# Nanobody variants against a START-like domain

The target is a START-like domain-containing protein from Bacteroidota.

Target sequence: MRRKIELEYIFSSSVKVLFSRLSTPAGLSEWFADDVFQKGNQFIFIWNGSEQPATLVELKSNAVVRFRWDDAEEEDEYFEFNIHVEPLTGDVALIITDFADEDEVNDTIELWNKQMDILHRNLGA

Starting nanobody, numbered sequentially along the chain: QLQLVESGGGLVQAGGSMRLSCAASRNIFFSSTGWHRQAPGKQRELVAKIALESIYYADSVKGRFTISRDNTKNTVYLQMNSLKVEDTAVYYCAAVVYPTHKFYWGQGTQVTVSS

Modelled complex:
């Protein structure tokens, strides 16, 4: 029903620094959400005072951070950050996986582009 | 749990104007809000939408309808001018929560345009 989206973004930062921005409440609150709290594997993301709980379902150091929204309608949906190092250039690539209804795919991509601009500025400042 | 509540519908003469409102039951950050309509015997169609970077209007309403948003009231509006009989429909508020992409619908409000 909902379409799987995969996006790629290139960073000049170290893998370790990028991973910390993707995997910790403090790191995520610098670019992704207004605030983030963690209780065990549950992360509570806040936008404009609105709480959105998610469960951390996979964590591989310096490689993978996968979340599932607690209110997801389909149990196999998630959003994911996956870090790869390009062997020829040493560039750090971030692969984002997300899911959206077909009608929302373009808007979802635009939103990720905006969030990635924020993350790039956070890491490059 | 999140509810979208439409208001402002009713009966209006052709050529008239009407404003619809859609209020969210609690403070939620939406990546888009908008209006769809369904006339009797027809499929539901997107009428107007505000996304974070863009505004969309269906060709059939361009120049006559205006969508706007008041973030302090968690409310989206549809100003409908120069109404035609073919605008008669149930109008539904729709919103997409950022960043979950979860879609919510209101229960609908009837707009009837008489000649």
């Amino acid at each position: 029903m909902r379409r799987k989206i995969e996006l790629e973004y290139i960073f000049s930062s170290s893998v370790k620094v990028l991973f910390s921005r993707l995997s910790t409440p403090a790191g995520l609150s610098e670019w992704f959400a207004d605030d983030v709290f963690q209780k065990g594997n549950q992360f509570i993301f806040i936008w404009n005072g609105s709480e959105q709980p998610a469960t951390l379902v996979e964590l591989k150091s310096n490689a993978v951070v996968r979340f599932r929204w607690d209110d997801a309608e389909e149990e196999d949906e998630y959003f994911e950050f996956n870090i790869h190092v390009e062997p020829l250039t040493g560039d750090v690539a971030l692969i984002i996986t997300d899911f959206a209804d077909e009608d929302e795919v373009n808007d979802t991509i635009e939103l990720w582009n905006k969030q990635m601009d924020i993350l790039h500025r956070n890491l490059g400042a | 749990q999140l509810q979208l509540v439409e208001s402002g519908g009713g009966l209006v003469q052709a050529g008239g104007s009407m404003r619809l409102s859609c209020a969210a039951s609690r403070n939620i950050f939406f990546s888009s809000t908008g209006w769809h309509r369904q006339a009797p015997g027809k499929q539901r169609e997107l009428v107007a939408k505000i996304a974070l970077e863009s505004i969309y209007y269906a060709d059939s309403v361009k120049g006559r309808f205006t969508i706007s948003r008041d973030n302090t009231k968690n409310t989206v509006y549809l100003q409908m001018n120069s109404l035609k009989v073919e605008d008669t429909a149930v109008y539904y508020c729709a919103a997409v929560v950022y960043p979950t992409h979860k879609f919510y619908w209101g229960q609908g409000t009837q707009v009837t345009v008489s000649s």

All structures and binding outcomes here are computed, not measured.

## CDR1 and CDR2

The first candidate is F29D, replacing a CDR1 phenylalanine that rests against target W47 and N48. By the model's reckoning, it is a far weaker binder than its parent, the starting design. No reliable pose emerges, so the reason is only an inference: a charged carboxylate is probably a poor substitute for an aromatic ring beside tryptophan.

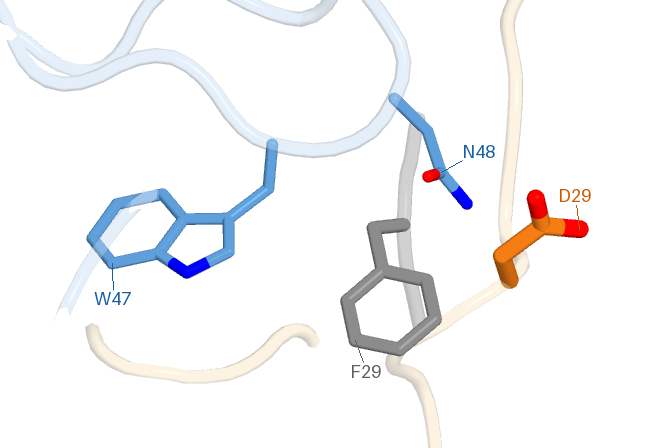
F29D laid onto the parent's pose, with the old side chain gray, the new one orange, and target W47 and N48 blue. Throughout, dashed lines are the polar contacts of just the one model drawn; some don't hold up in repeat predictions, and the text doesn't count them.

A51F changes a CDR2 alanine that has no lasting contact with the target. The change seems to help predicted binding, and this candidate becomes the parent. The ring lies against D107 and L111 on a target helix, plausibly covering surface that alanine cannot reach. Binder F30 also gains contact with target W47 and L111, and binder S32 hydrogen-bonds to D107, while binder N27 and E53 let go of target N48 and K114, respectively.

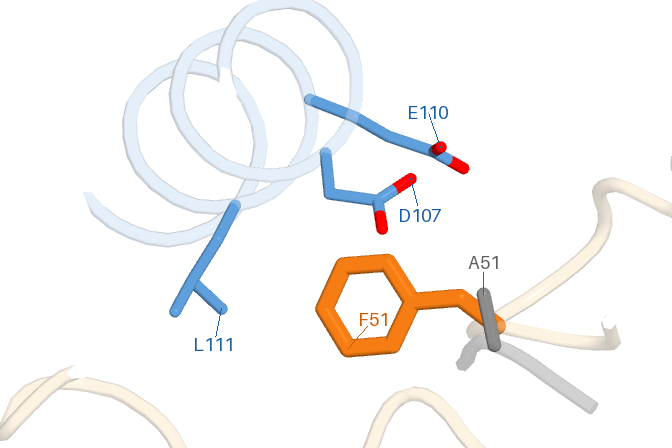
A51F with target D107, E110 and L111.

## The acidic patch and the N48 loop

F103K replaces a CDR3 phenylalanine that only grazes target E104. Predicted binding is improved, and the change is carried forward. The lysine lies along target D101 and E104 and forms salt bridges with both and with target D103, although binder Y98 loses contact with E104. A positive charge likely suits this acidic cluster better than a neutral ring does.

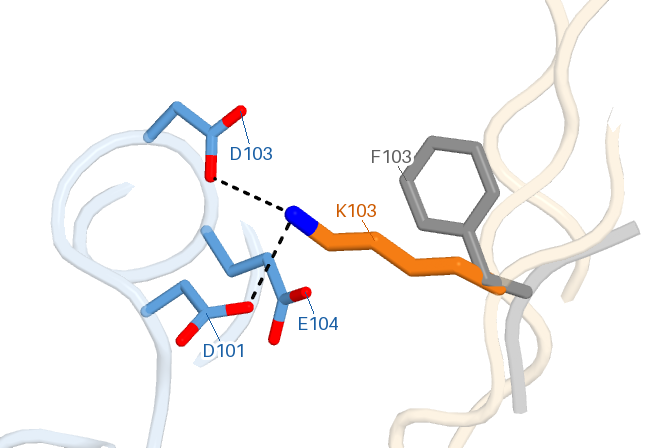
F103K with target D101, D103 and E104.

N27S shortens a CDR1 residue that now just brushes target N48. It yields a binder predicted to be about equivalent to the parent, and is not kept. Serine's contact with N48 is just as marginal, and binder L52 comes off target L111. Position 27 appears to contribute little with either side chain.

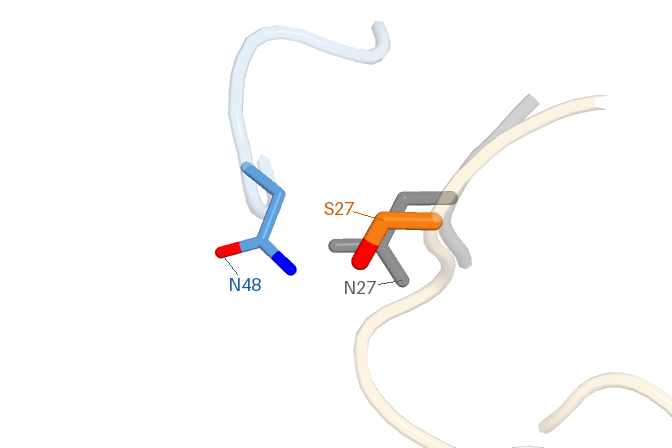
N27S with target N48.

## The helix face and the neighbouring strand

Y98T replaces a CDR3 tyrosine that sits against target D107 and L111. The model rates this candidate a much weaker binder than the parent. Threonine reaches only L111, binder F30 and L52 both lose that leucine, and binder H101 loses target A100. A small, partly polar side chain probably leaves this part of the interface underfilled.

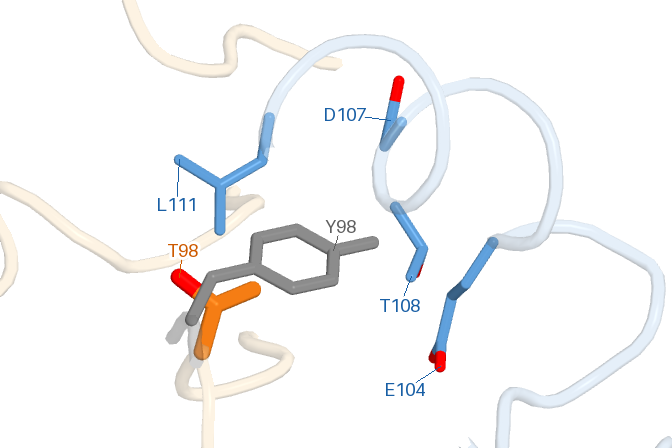
Y98T with target E104, D107, T108 and L111.

F51N puts an amide in place of the CDR2 ring that covers target D107 and L111. It seems to hurt predicted binding, so the parent stands. Asparagine stays against D107 and hydrogen-bonds to it and to target E110, but misses L111. Among other shifts, binder P99 and H101 lose hydrogen bonds to target W69 and E104, respectively. The new polar bonds apparently do not repay the lost hydrophobic contact.

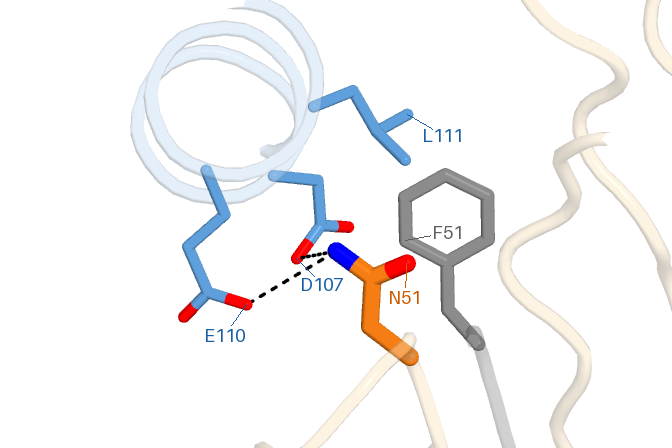
F51N with target D107, E110 and L111.

F51H swaps the same phenylalanine, on target D107 and L111, for a smaller, polar ring. Computed binding is impaired relative to the parent. Histidine touches target D107 and E110 and hydrogen-bonds to the D107 backbone, while binder H101 and K103 each loosen their hold on target E104. Like asparagine, it fails to meet L111, which suggests that a ring alone is not enough.

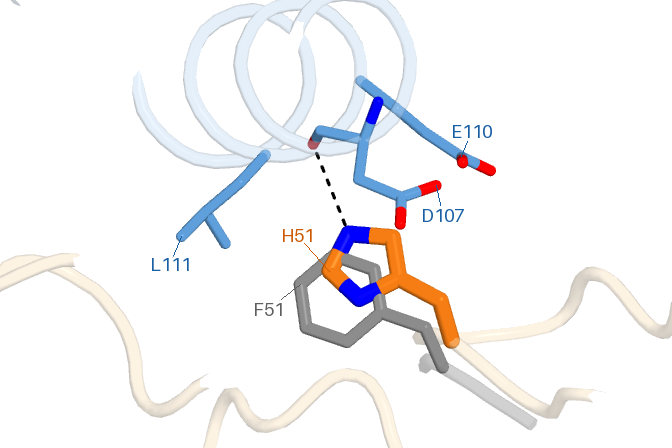
F51H with target D107, E110 and L111.

H101Y changes a CDR3 histidine that hydrogen-bonds to target D98, E104 and the F99 backbone, and through its own backbone to target R2. It also lies against target D98, A100 and T108. The change yields a far looser binder in the model. Tyrosine keeps the D98 bond and touches R2 and T108, but the other hydrogen bonds disappear. The longer ring probably cannot reproduce histidine's geometry beside the target strand.

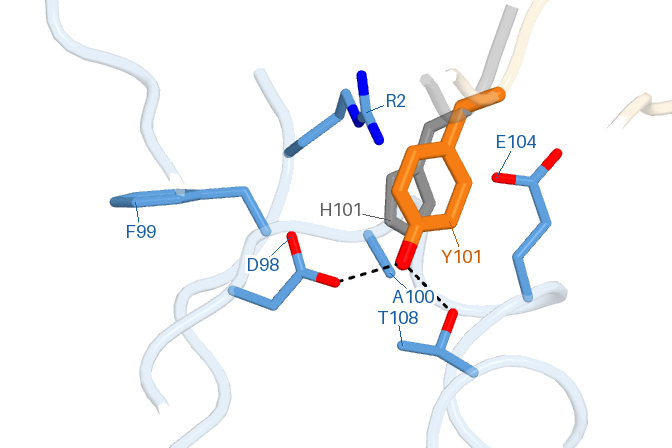
H101Y with target R2, D98, F99, A100, E104 and T108.

S32H enlarges the CDR1 serine that hydrogen-bonds to target D107. By the model's reckoning, this is a far weaker binder than the parent. Histidine still bonds to D107, but binder L52 loses target L111, and binder H101 loses target A100 and E104. Since the local bond survives, the likelier problem is added bulk disturbing the surrounding fit.

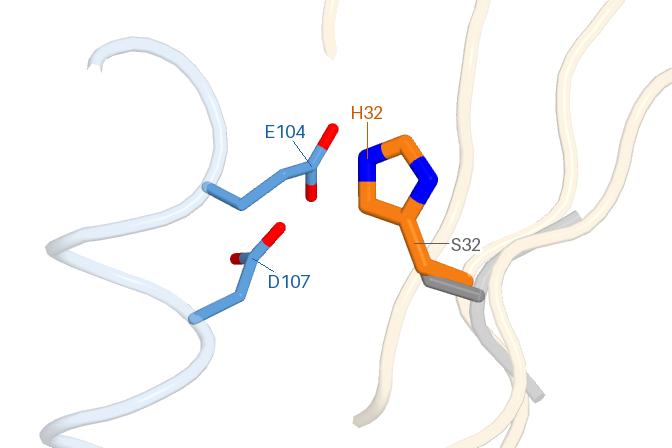
S32H with target E104 and D107.

Y98I exchanges the tyrosine on target D107 and L111 for a branched aliphatic side chain. It seems to help predicted binding, and joins A51F/F103K in the parent. Isoleucine keeps both contacts and adds target T108. Binder P99 gains L111 while easing off target W69, and binder L52 loses target L111 and K114. Isoleucine is branched like threonine but longer and wholly nonpolar, which may let it fit the helix better than either threonine or tyrosine.

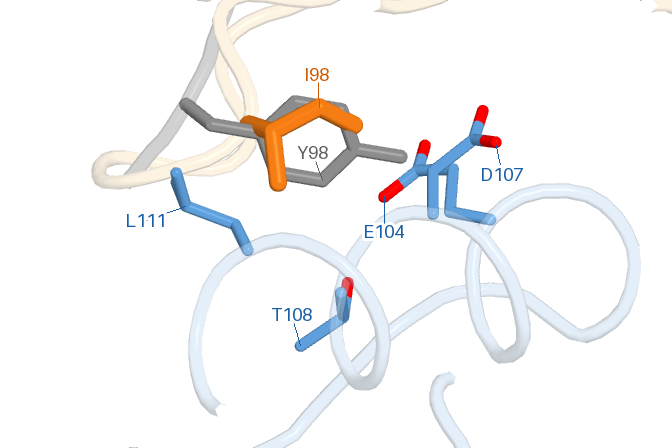
Y98I with target E104, D107, T108 and L111.

## CDR3 between the strands and the helix

P99M replaces a CDR3 proline that touches target W47 and L111 and makes a backbone hydrogen bond to target W69. Predicted binding is impaired, and proline stays. Methionine retains all of these contacts and also reaches target F32, so the contacts do not explain the result. One possibility is that the loop benefits from proline's rigidity.

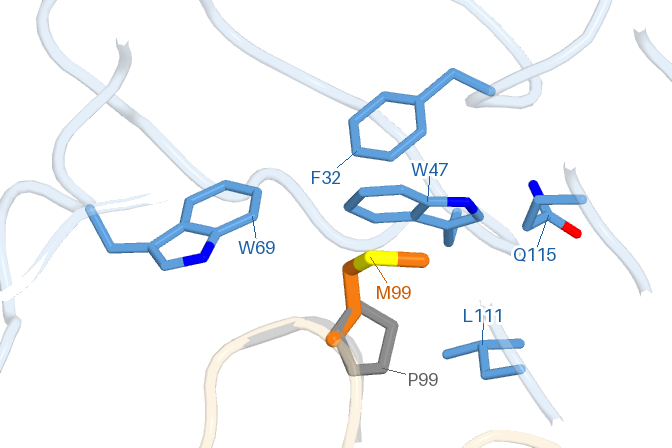
P99M with target F32, W47, W69, L111 and Q115.

H101Y is next applied to the parent carrying I98, where the histidine hydrogen-bonds to target D98 and the F99 backbone, and its own backbone bonds to target R2. It again yields a much looser binder in the model. This time the complex cannot be placed with confidence, so there are no new contacts to read. The result is consistent with a need for histidine's size and bonding pattern.

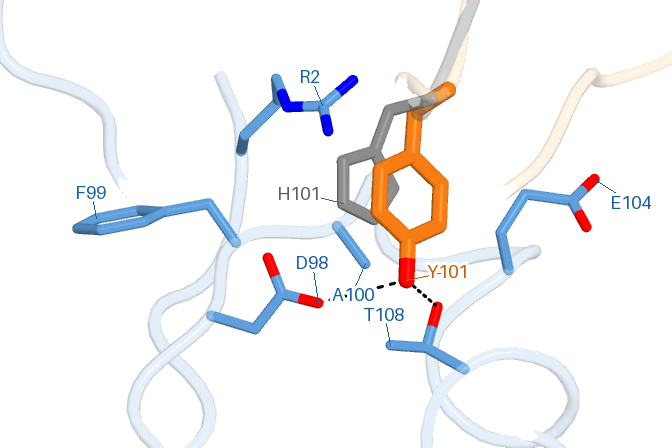
H101Y with target R2, D98, F99, A100, E104 and T108.

I98H puts a polar ring where isoleucine spans target D107, T108 and L111. The model makes this candidate a far weaker binder than the parent. Histidine holds only L111, and neighbouring P99 loses both L111 and its backbone bond to target W69, though CDR3 picks up some other contacts. As with threonine, a polar residue here seems unable to cover the helix face.

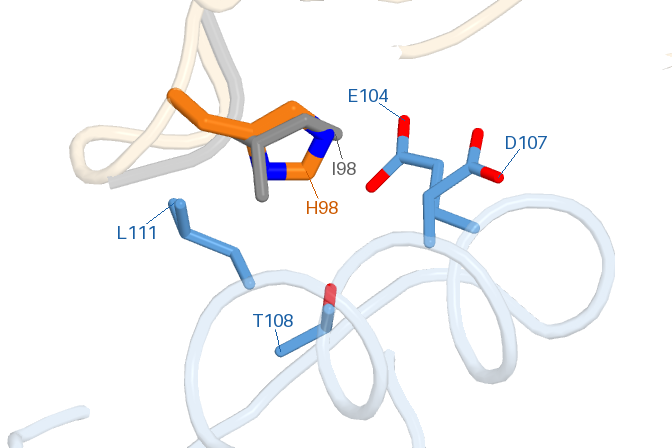
I98H with target E104, D107, T108 and L111.

## Around D107 and L111

F51Y adds a hydroxyl to the CDR2 ring lying on target D107 and L111. It seems to hurt predicted binding badly. Tyrosine contacts D107 and target E110 rather than L111, while binder F30 loses L111 and binder I98 loses target T108. The hydroxyl may steer the ring away from the leucine, which asparagine and histidine also miss, though the contacts do not clearly explain the larger penalty.

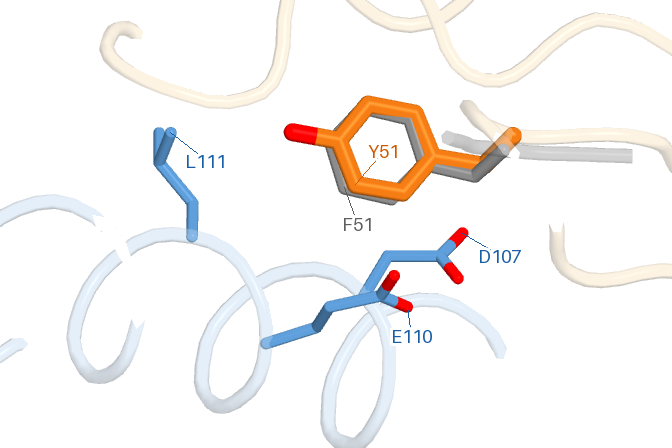
F51Y with target D107, E110 and L111.

P99G removes the proline ring that rests on target W47 and L111. Modelled binding is severely impaired. Glycine keeps only the backbone bond to target W69, and new contacts elsewhere, including binder R26 with target S50, do not compensate. Glycine gives up both packing and rigidity, which could be why it costs more than methionine.

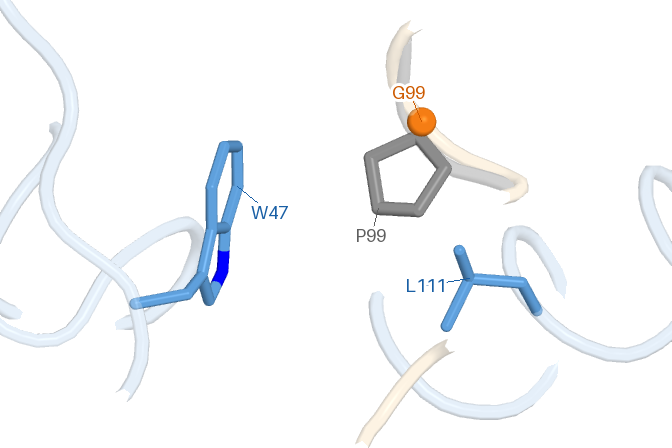
P99G with target W47 and L111.

S32I replaces the serine hydrogen-bonded to target D107 with a larger, nonpolar residue. The predicted result is a far looser binder than the parent. Isoleucine presses against target E104 and D107 without the hydrogen bond, binder I98 loses target D107 and T108, and binder P99 loses target L111. Together with S32H, this suggests that the site needs a residue that is both small and polar.

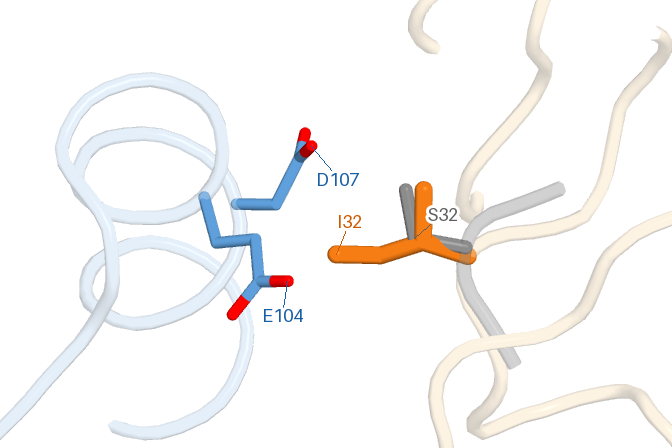
S32I with target E104 and D107.

## The whole interface

The best design carries A51F/Y98I/F103K. It is predicted to bind far better than the start, with a confidently modelled interface.

Final sequence: QLQLVESGGGLVQAGGSMRLSCAASRNIFFSSTGWHRQAPGKQRELVAKIFLESIYYADSVKGRFTISRDNTKNTVYLQMNSLKVEDTAVYYCAAVVIPTHKKYWGQGTQVTVSS

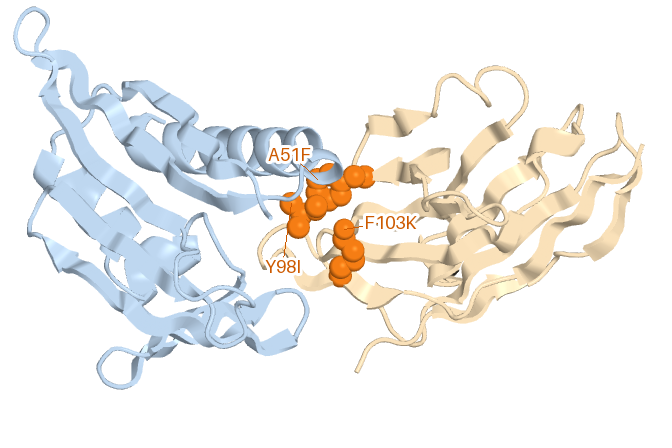
The final complex, with the target pale blue, the binder pale orange, and the side chains that differ from the start as orange spheres.

The predictions favor a binder that covers target W47 and the helix face around L111 with nonpolar side chains. On the binder, that means phenylalanine at 29 and 30 against W47, phenylalanine at 51 reaching L111, isoleucine at 98 spanning D107, T108 and L111, and proline at 99 between W47 and L111.

Around this core, they favor well-matched polar groups: a small serine at 32 bonding to target D107, histidine at 101 bonding to the target strand at D98 and F99, and lysine at 103 facing target D101 and E104. Binder K49 and K102 form salt bridges with target D107 and D71, respectively, although no candidate tests them. Position 27 accepts either asparagine or serine.

The predictions disfavor aspartate at binder position 29, bulk at 32, polar groups at 51, threonine or histidine at 98, flexible replacements for proline at 99, and tyrosine at 101. In these models, an added hydrogen bond or contact tends not to pay when it comes at the cost of packing on the helix.